# Fitting a nanobody to the surface of Dph2

The surface this nanobody covers is a patchwork of loops, helices and strands, where hydrophobic side chains sit among polar and charged ones. It belongs to 2-(3-amino-3-carboxypropyl)histidine synthase (Dph2) from Methanocaldococcus jannaschii.

Target sequence: MLFKTIFYQKLQKKVTTLFNLETERVIREIENLNKNNPKVIFQAPEGLKLKVEKEIEKIKQYFKQKNINIEIYLWGNTCFGACDLIDNHVKNLNVDLIIHYGHEKLSYANPEIKTLFIPAYHIFNKDEEEKILNDIKNFIEKHKSGGKKVAIATTIQYKKLLKDFNPSIILGCRGEVKEGDVILFVGTGRFHPLMIAYKYQKEVFIYNPLSKCFDKISEEEINKFIKKRILAISKLLLNKPKKVGVVLSTKKGQCRKRVFDEIIKLLEENDVNYLPILVDNISPDILFYDVDCYIIVACPRIVLDDYILYKKPIYTPEEFKLFLKNSFKYKFDEIKEDDF

Starting nanobody: DVQLVESGGGLVQAGGSLRLSCAASGFTFSSYAMDWGRQAPGKGREWVSGINSGGYSTAYASSVKGRFTISRDNAKNTLYLQMNNLKPEDTALYYCAREHRYPDWKGEVYWGQGTQVTVSS

Predicted starting complex, target first:
Amino acid sequence: MLFKTIFYQKLQKKVTTLFNLETERVIREIENLNKNNPKVIFQAPEGLKLKVEKEIEKIKQYFKQKNINIEIYLWGNTCFGACDLIDNHVKNLNVDLIIHYGHEKLSYANPEIKTLFIPAYHIFNKDEEEKILNDIKNFIEKHKSGGKKVAIATTIQYKKLLKDFNPSIILGCRGEVKEGDVILFVGTGRFHPLMIAYKYQKEVFIYNPLSKCFDKISEEEINKFIKKRILAISKLLLNKPKKVGVVLSTKKGQCRKRVFDEIIKLLEENDVNYLPILVDNISPDILFYDVDCYIIVACPRIVLDDYILYKKPIYTPEEFKLFLKNSFKYKFDEIKEDDF
Amino acid sequence: DVQLVESGGGLVQAGGSLRLSCAASGFTFSSYAMDWGRQAPGKGREWVSGINSGGYSTAYASSVKGRFTISRDNAKNTLYLQMNNLKPEDTALYYCAREHRYPDWKGEVYWGQGTQVTVSS
Repeated sequence: MLFKTIFYQKLQKKVTTLFNLETERVIREIENLNKNNPKVIFQAPEGLKLKVEKEIEKIKQYFKQKNINIEIYLWGNTCFGACDLIDNHVKNLNVDLIIHYGHEKLSYANPEIKTLFIPAYHIFNKDEEEKILNDIKNFIEKHKSGGKKVAIATTIQYKKLLKDFNPSIILGCRGEVKEGDVILFVGTGRFHPLMIAYKYQKEVFIYNPLSKCFDKISEEEINKFIKKRILAISKLLLNKPKKVGVVLSTKKGQCRKRVFDEIIKLLEENDVNYLPILVDNISPDILFYDVDCYIIVACPRIVLDDYILYKKPIYTPEEFKLFLKNSFKYKFDEIKEDDF
Repeated sequence: DVQLVESGGGLVQAGGSLRLSCAASGFTFSSYAMDWGRQAPGKGREWVSGINSGGYSTAYASSVKGRFTISRDNAKNTLYLQMNNLKPEDTALYYCAREHRYPDWKGEVYWGQGTQVTVSS
């Protein structure tokens, strides 16, 4: 919220479009509904909302010139990713189409309302594209000369840019990577490459396509991260909880009911009292119950990124299982199709 | 509140030097990669230089390589661009940019207001 306000103030005067919003594709999909007054909702992450407001004006003008009535809404609430499906919020509005910017459809999160996903691929100018592609090609050739196959992993914004490298697309809640001796993660941030390095026990390098810098995930960095979570689990071992809040997200992409039920069963088997809690958006201010800790059955990044913001300790389902097993072999929690 | 405030621009003769600064606040500066960009009059945005969060890896556009040096002081939350042997074609509005931390959430890049550099021949 605060971050959003400053962003809007700073960027309104220096408009640069970094993303392809695929305006013509959106128009074609609305036309293909073959309806006289289609109802369309536009959903976007915070960084795209002002551009999507302008897109809505363009689309309104297009349909006005064609004498086609259209009912358009901008979804005003925050969109954090493809798992942030709004079907349940708007099902009584008879919506014909949702335009969801900044993500691709998740295989385990199926919208009930027809939804067009617009990935909003990052736009680079020609000189930047050439530098990025050459940097990656040189990296691959250098390792190939040493007898090592490089697997490329990236995120949705760079999928089109990197298409010729056949990259694995890392989802925020899931990190599957194709076979290789060395992994090059193309993207920003260090969490995904750290998780991949730990999961696959392989060397992981980072190429940041914005700063155009190479980096590497160090063993020390991995150990530091894992140690923090192991210490949090060790606190449970020292002070066994008497009552645990078990939180299930109702968002379609995060509602891992099978994982929730498994955790409840484990709590009952170990005579641990619990409070089952259903929420849509998980935040510190709504978790105020008289429990010793929470188990968050949702996107794992809520625990791993935000745990310091909560007044009570929060854990992933996998971390809680480690506590019950008295195990120190850390395992990252990931959303999988059979979790639902 | 995320703020990026550039300074150090001005009028300089060709062959001269300037040092740009970008004071950052409202976020954990040491967790983010940073960039310098520029926009010349009547031209589109041009990426100039980038630096990783730790400050050990840098990259430059071919047009400025060997003349410009990007650096950062994570203790002072400040990004720098040392510009040497300036040319008239370096005349532009220079701005720093914070890269987004969560690559699968958004492509949002936060930009400062910029500082004007004018190189006279």

All structures and binding outcomes here are computed rather than measured, and may be mistaken. Each mutant is made from the best design so far, the parent. Residues are numbered sequentially, without an antibody scheme.

## 1. P103A and E108N

These substitutions remove a rigid proline and a negative charge from the binder's CDR3 loop. The starting design has no reliable pose, so its contacts are unknown. Do they disrupt association with the target?

Prediction: Yes, association is disrupted. The mutant cannot be placed reliably either, so no contacts explain the decline.

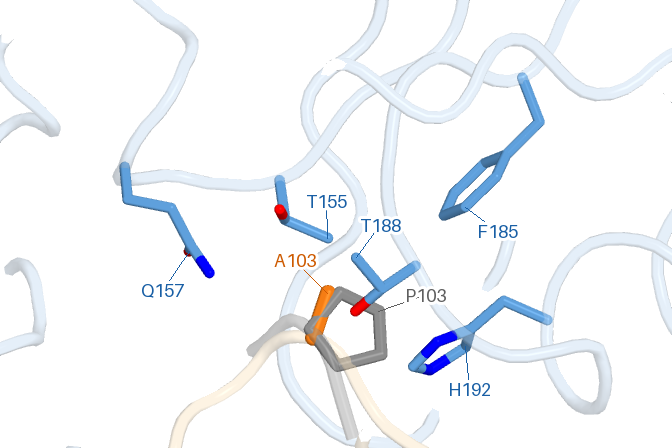
P103A is shown with the old side chain gray, the new one orange, and target T155, Q157 and H192 blue. Only one of the repeated predictions is pictured each time, with dashes for its possible hydrogen bonds; the text counts only contacts that most of the models share.

## 2. G107Y and E108S

In CDR3, glycine becomes bulky tyrosine and glutamate becomes small serine. Is this mutant a stronger binder than the parent?

Prediction: No, weaker. Its pose is also uncertain, and neither substitution can be blamed alone.

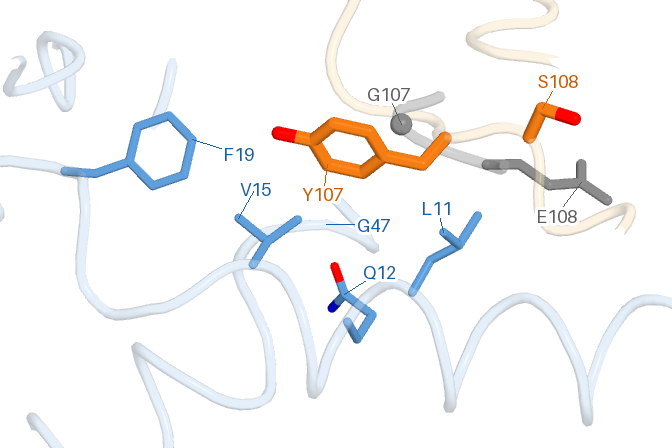
G107Y and E108S appear with target L11, V15 and F19, the old binder overlaid on the new pose.

## 3. Y102Q and E108D

Again in CDR3, an aromatic ring gives way to an amide, and the acid shortens by one carbon. What does this do to the strength of the complex?

Prediction: It strengthens it greatly, making this the new parent. A credible pose emerges, with binder Q102 grazing target T188 and R301, and binder D108 brushing target G47. Such light contacts do not explain the gain or show which substitution matters.

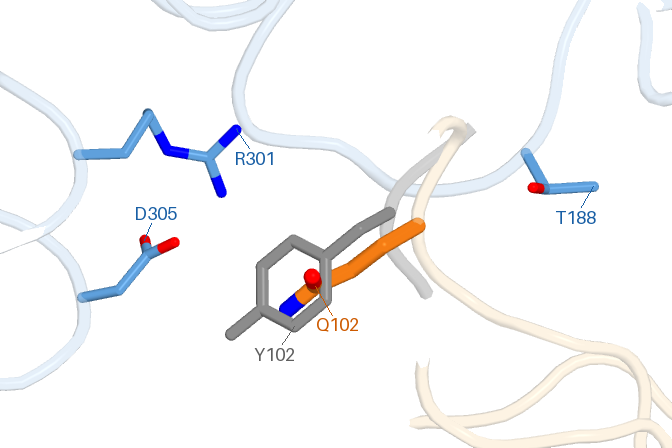
Y102Q is shown with target T188, R301 and D305.

## 4. P103S

Binder P103 rests against target T155, and its backbone hydrogen-bonds to target Q157. Is serine here beneficial, detrimental or neutral?

Prediction: Neutral, so the parent stays. Serine keeps both contacts and adds a hydrogen bond to the target's T188 backbone. The pose shifts and binder W105 loses a backbone bond to target G47, perhaps offsetting that addition.

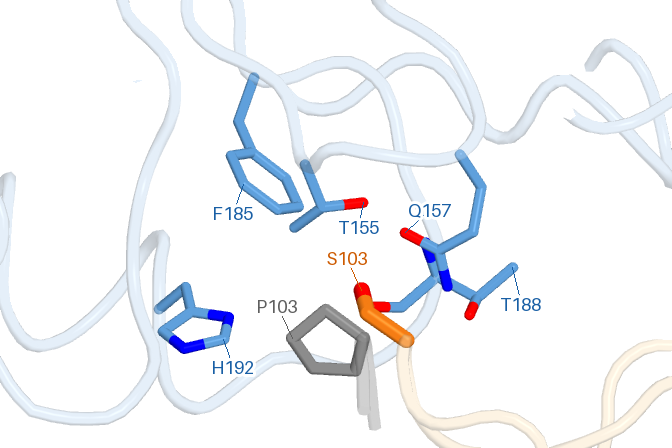
P103S is shown with target T155, Q157 and T188.

## 5. H100F

H100, in the binder's CDR3, packs against target L210. Does phenylalanine make a stronger binder than the parent, or a weaker one?

Prediction: Neither; it binds about equally and is not kept. In a shifted pose, the ring reaches target T17 and F19 as well as L210, and the backbone bonds to target T188. Extra hydrophobic contact alone seems insufficient.

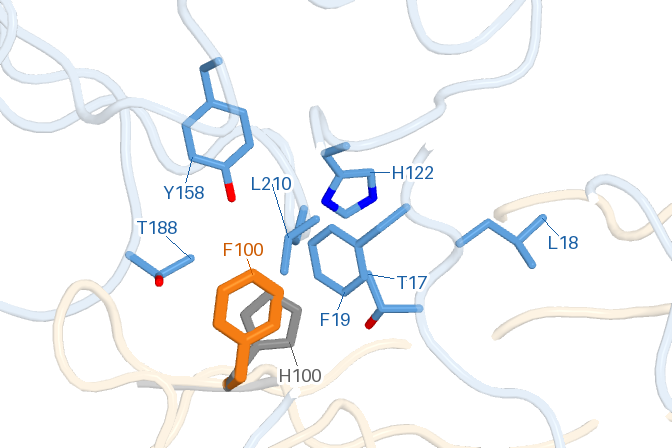
H100F is shown with target T17, F19 and L210.

## 6. H100S

Serine removes the ring that leans on target L210. Does this disrupt association?

Prediction: Yes, severely. The mutant has no dependable pose, suggesting that position 100 needs more bulk than serine offers.

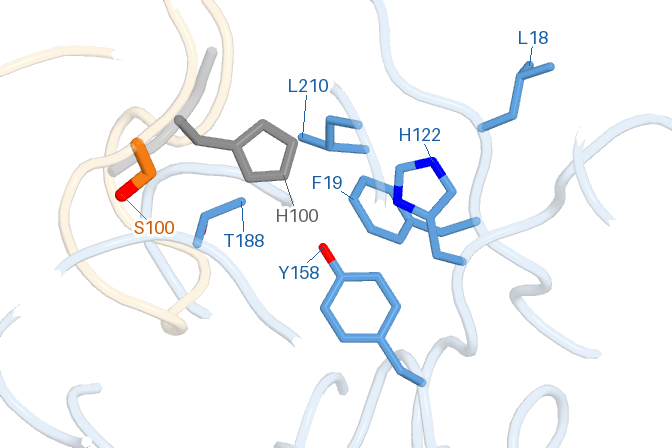
H100S is shown with target F19, H122 and L210.

## 7. S57G

S57, in the binder's CDR2, touches target C213 and hydrogen-bonds to the target's F214 backbone. Does the glycine mutant bind more strongly than the parent?

Prediction: No, far more weakly, and its placement becomes uncertain. Glycine has no hydroxyl to hold the target strand and may also loosen the loop.

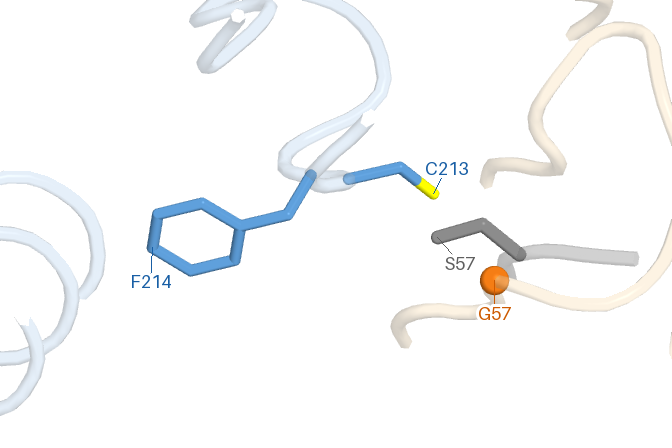
S57G is shown with target C213 and F214.

## 8. H100Y

The binder histidine resting on target L210 becomes tyrosine. What happens to the strength of the complex?

Prediction: It rises sharply, and this mutant becomes the parent. Binder Y100 packs against target F19, H122 and L210, hydrogen-bonds to target H122 and Y158, and bonds through its backbone to target T188. As the pose shifts, binder Q102 gains hydrogen bonds to target T155 and Q157.

Since phenylalanine brings no predicted gain, the hydroxyl is the likely difference: the ring fills a hydrophobic patch while its tip finds polar partners.

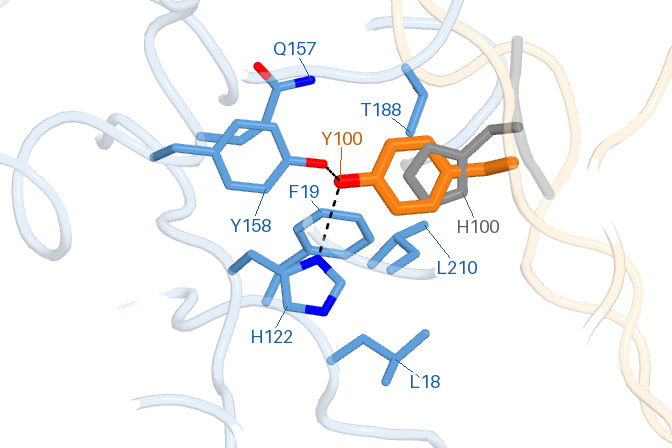
H100Y is shown with target F19, H122, Y158 and L210.

## 9. Q102T

Binder Q102 now hydrogen-bonds to target T155, Q157 and T188 and lies against target G187. Is threonine beneficial, detrimental or neutral?

Prediction: Strongly detrimental. Threonine still bonds to target T188 and touches Q157, but the hydrogen bonds to T155 and Q157 vanish. The pose moves, and binder N52 loses its bond to target D215. The shorter, branched side chain probably cannot span this polar site.

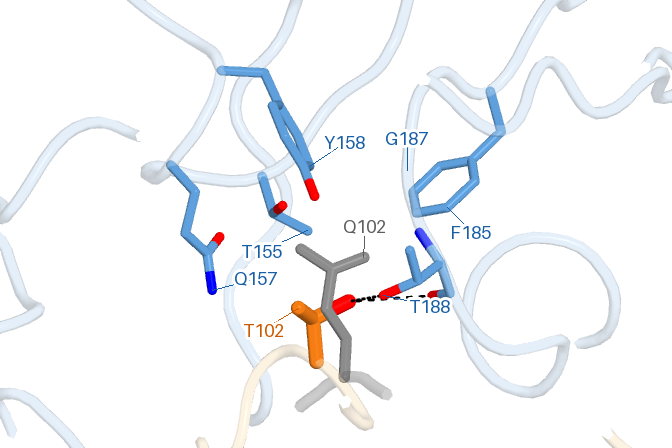
Q102T is shown with target T155, Q157 and T188.

## 10. D35S and W105T

Binder D35, in CDR1, only skims target L210 and S211. Binder W105, in CDR3, packs broadly against target residues including F19, P45, L48 and I156. With serine and threonine in their places, is binding stronger or weaker?

Prediction: Neither; it is about equal, and the parent stays. Binder S35 remains in light contact, while T105 merely brushes target G47. In the shifted pose, framework Q39 and R45 gain contacts with target K13, V15 and T16, which may compensate for the missing ring.

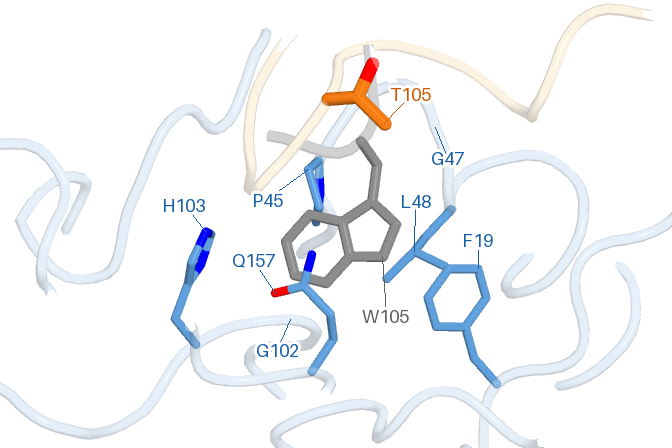
W105T is shown with target F19, P45, G47 and L48.

## 11. S57D

Aspartate replaces the binder serine that bonds to the target's F214 backbone. Does it disrupt association?

Prediction: Yes, badly, leaving no trustworthy pose. Like glycine, charged aspartate lacks a side-chain hydrogen-bond donor, so both results point to a role for serine's hydroxyl.

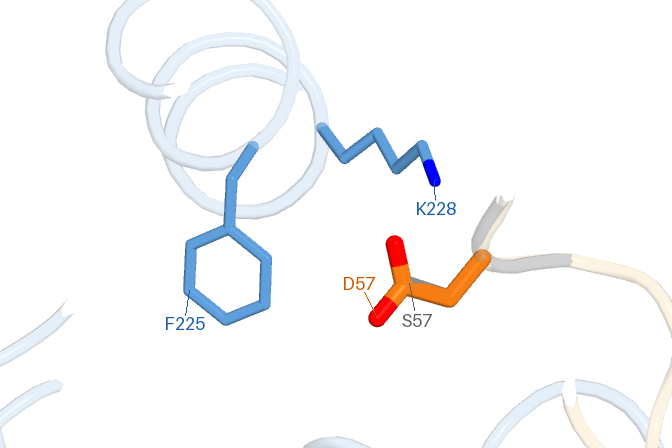
S57D appears with target F225 and K228, the old binder overlaid on the new pose.

## 12. D35H and Y100M

Histidine replaces binder D35, which skims target L210 and S211. Flexible methionine replaces binder Y100, which bonds to target H122 and Y158. Is this a stronger binder than the parent?

Prediction: No, much weaker. The pose shifts, and although binder H35 packs against target L210, M100 only grazes target T188 and G189. Losing tyrosine's ring and hydroxyl is the likeliest cause, though neither substitution is tested alone.

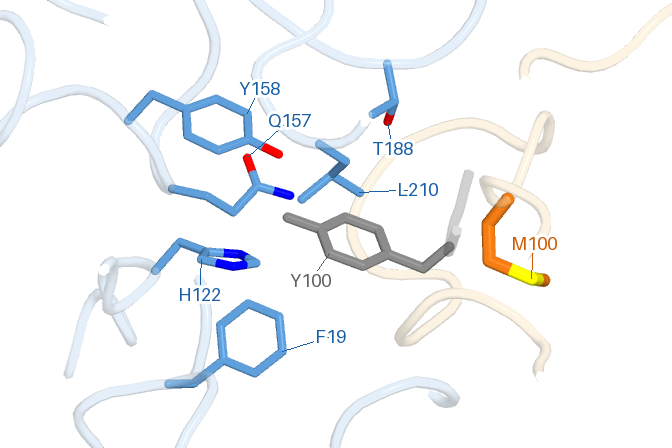
Y100M is shown with target F19, H122, Y158 and T188.

## 13. D35Y and V109D

Binder D35, lightly touching target L210 and S211, becomes aromatic. Binder V109, a CDR3 residue against target L18, becomes acidic. What does this do to the strength of the complex?

Prediction: It strengthens it, and both substitutions carry forward. Binder Y35 packs against target L210, while D109 has no lasting target contact. Binder E99 also trades target L210 and S211 for T188. A ring plausibly suits the leucine better than an acid does, but the credit belongs to the pair.

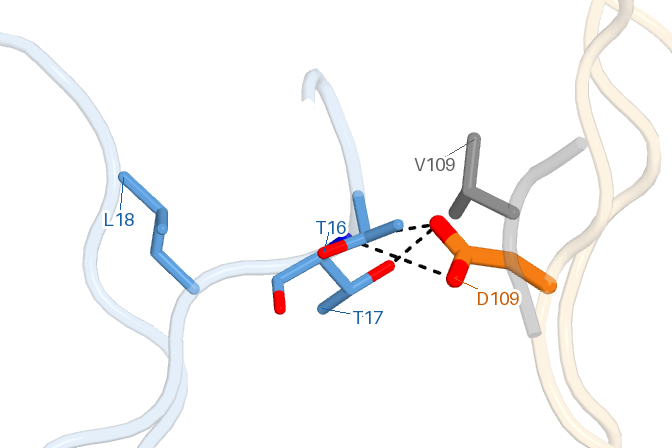
V109D is shown with target T16, T17 and L18.

## 14. G50Q and D108L

Binder G50, in CDR2, just reaches target S211 and C213, while binder D108 forms a salt bridge with target K51. Is replacing them with glutamine and leucine beneficial, detrimental or neutral?

Prediction: Highly detrimental, with no reliable pose. Leucine cannot form the salt bridge, and glutamine may crowd the interface. Either could be responsible.

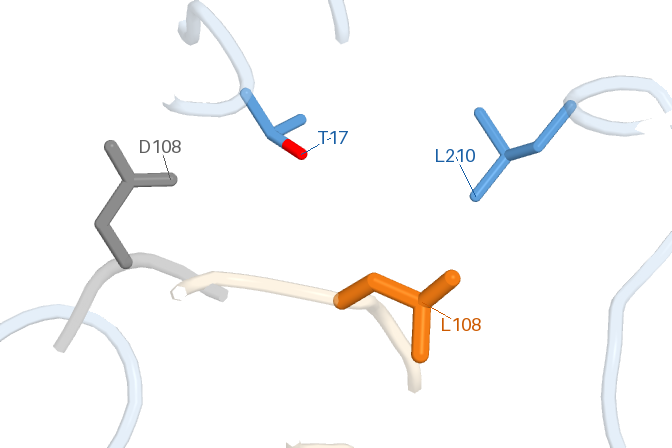
D108L appears with target T17 and L210, the old binder overlaid on the new pose.

## What this target wants

The best design carries D35Y, H100Y, Y102Q, E108D and V109D. It has a confidently modelled interface and is predicted to bind far better than the start.

Final nanobody: DVQLVESGGGLVQAGGSLRLSCAASGFTFSSYAMYWGRQAPGKGREWVSGINSGGYSTAYASSVKGRFTISRDNAKNTLYLQMNNLKPEDTALYYCAREYRQPDWKGDDYWGQGTQVTVSS

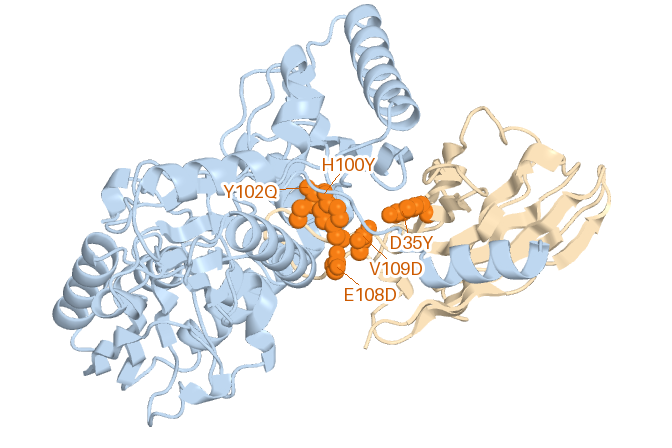
The final complex shows the target in pale blue, the binder in pale orange and the substituted side chains as orange spheres.

The predictions most clearly favor three binder side chains: tyrosine at 100 for both packing and hydrogen bonds, a long polar glutamine at 102 near target Q157, and serine at 57 to hold the target's F214 backbone. Paired substitutions give more tentative support to tyrosine at 35 against target L210, together with aspartate at 109, and to a short acid at 108 facing target K51. The binder's framework tryptophans W47 and W111 add packing but are untested.

Binder position 103 tolerates serine, and W105, despite its broad contacts, can become threonine alongside D35S. The predictions argue against losing the ring at 100, shortening 102, removing the hydroxyl at 57, or combining a larger residue at 50 with a hydrophobic one at 108.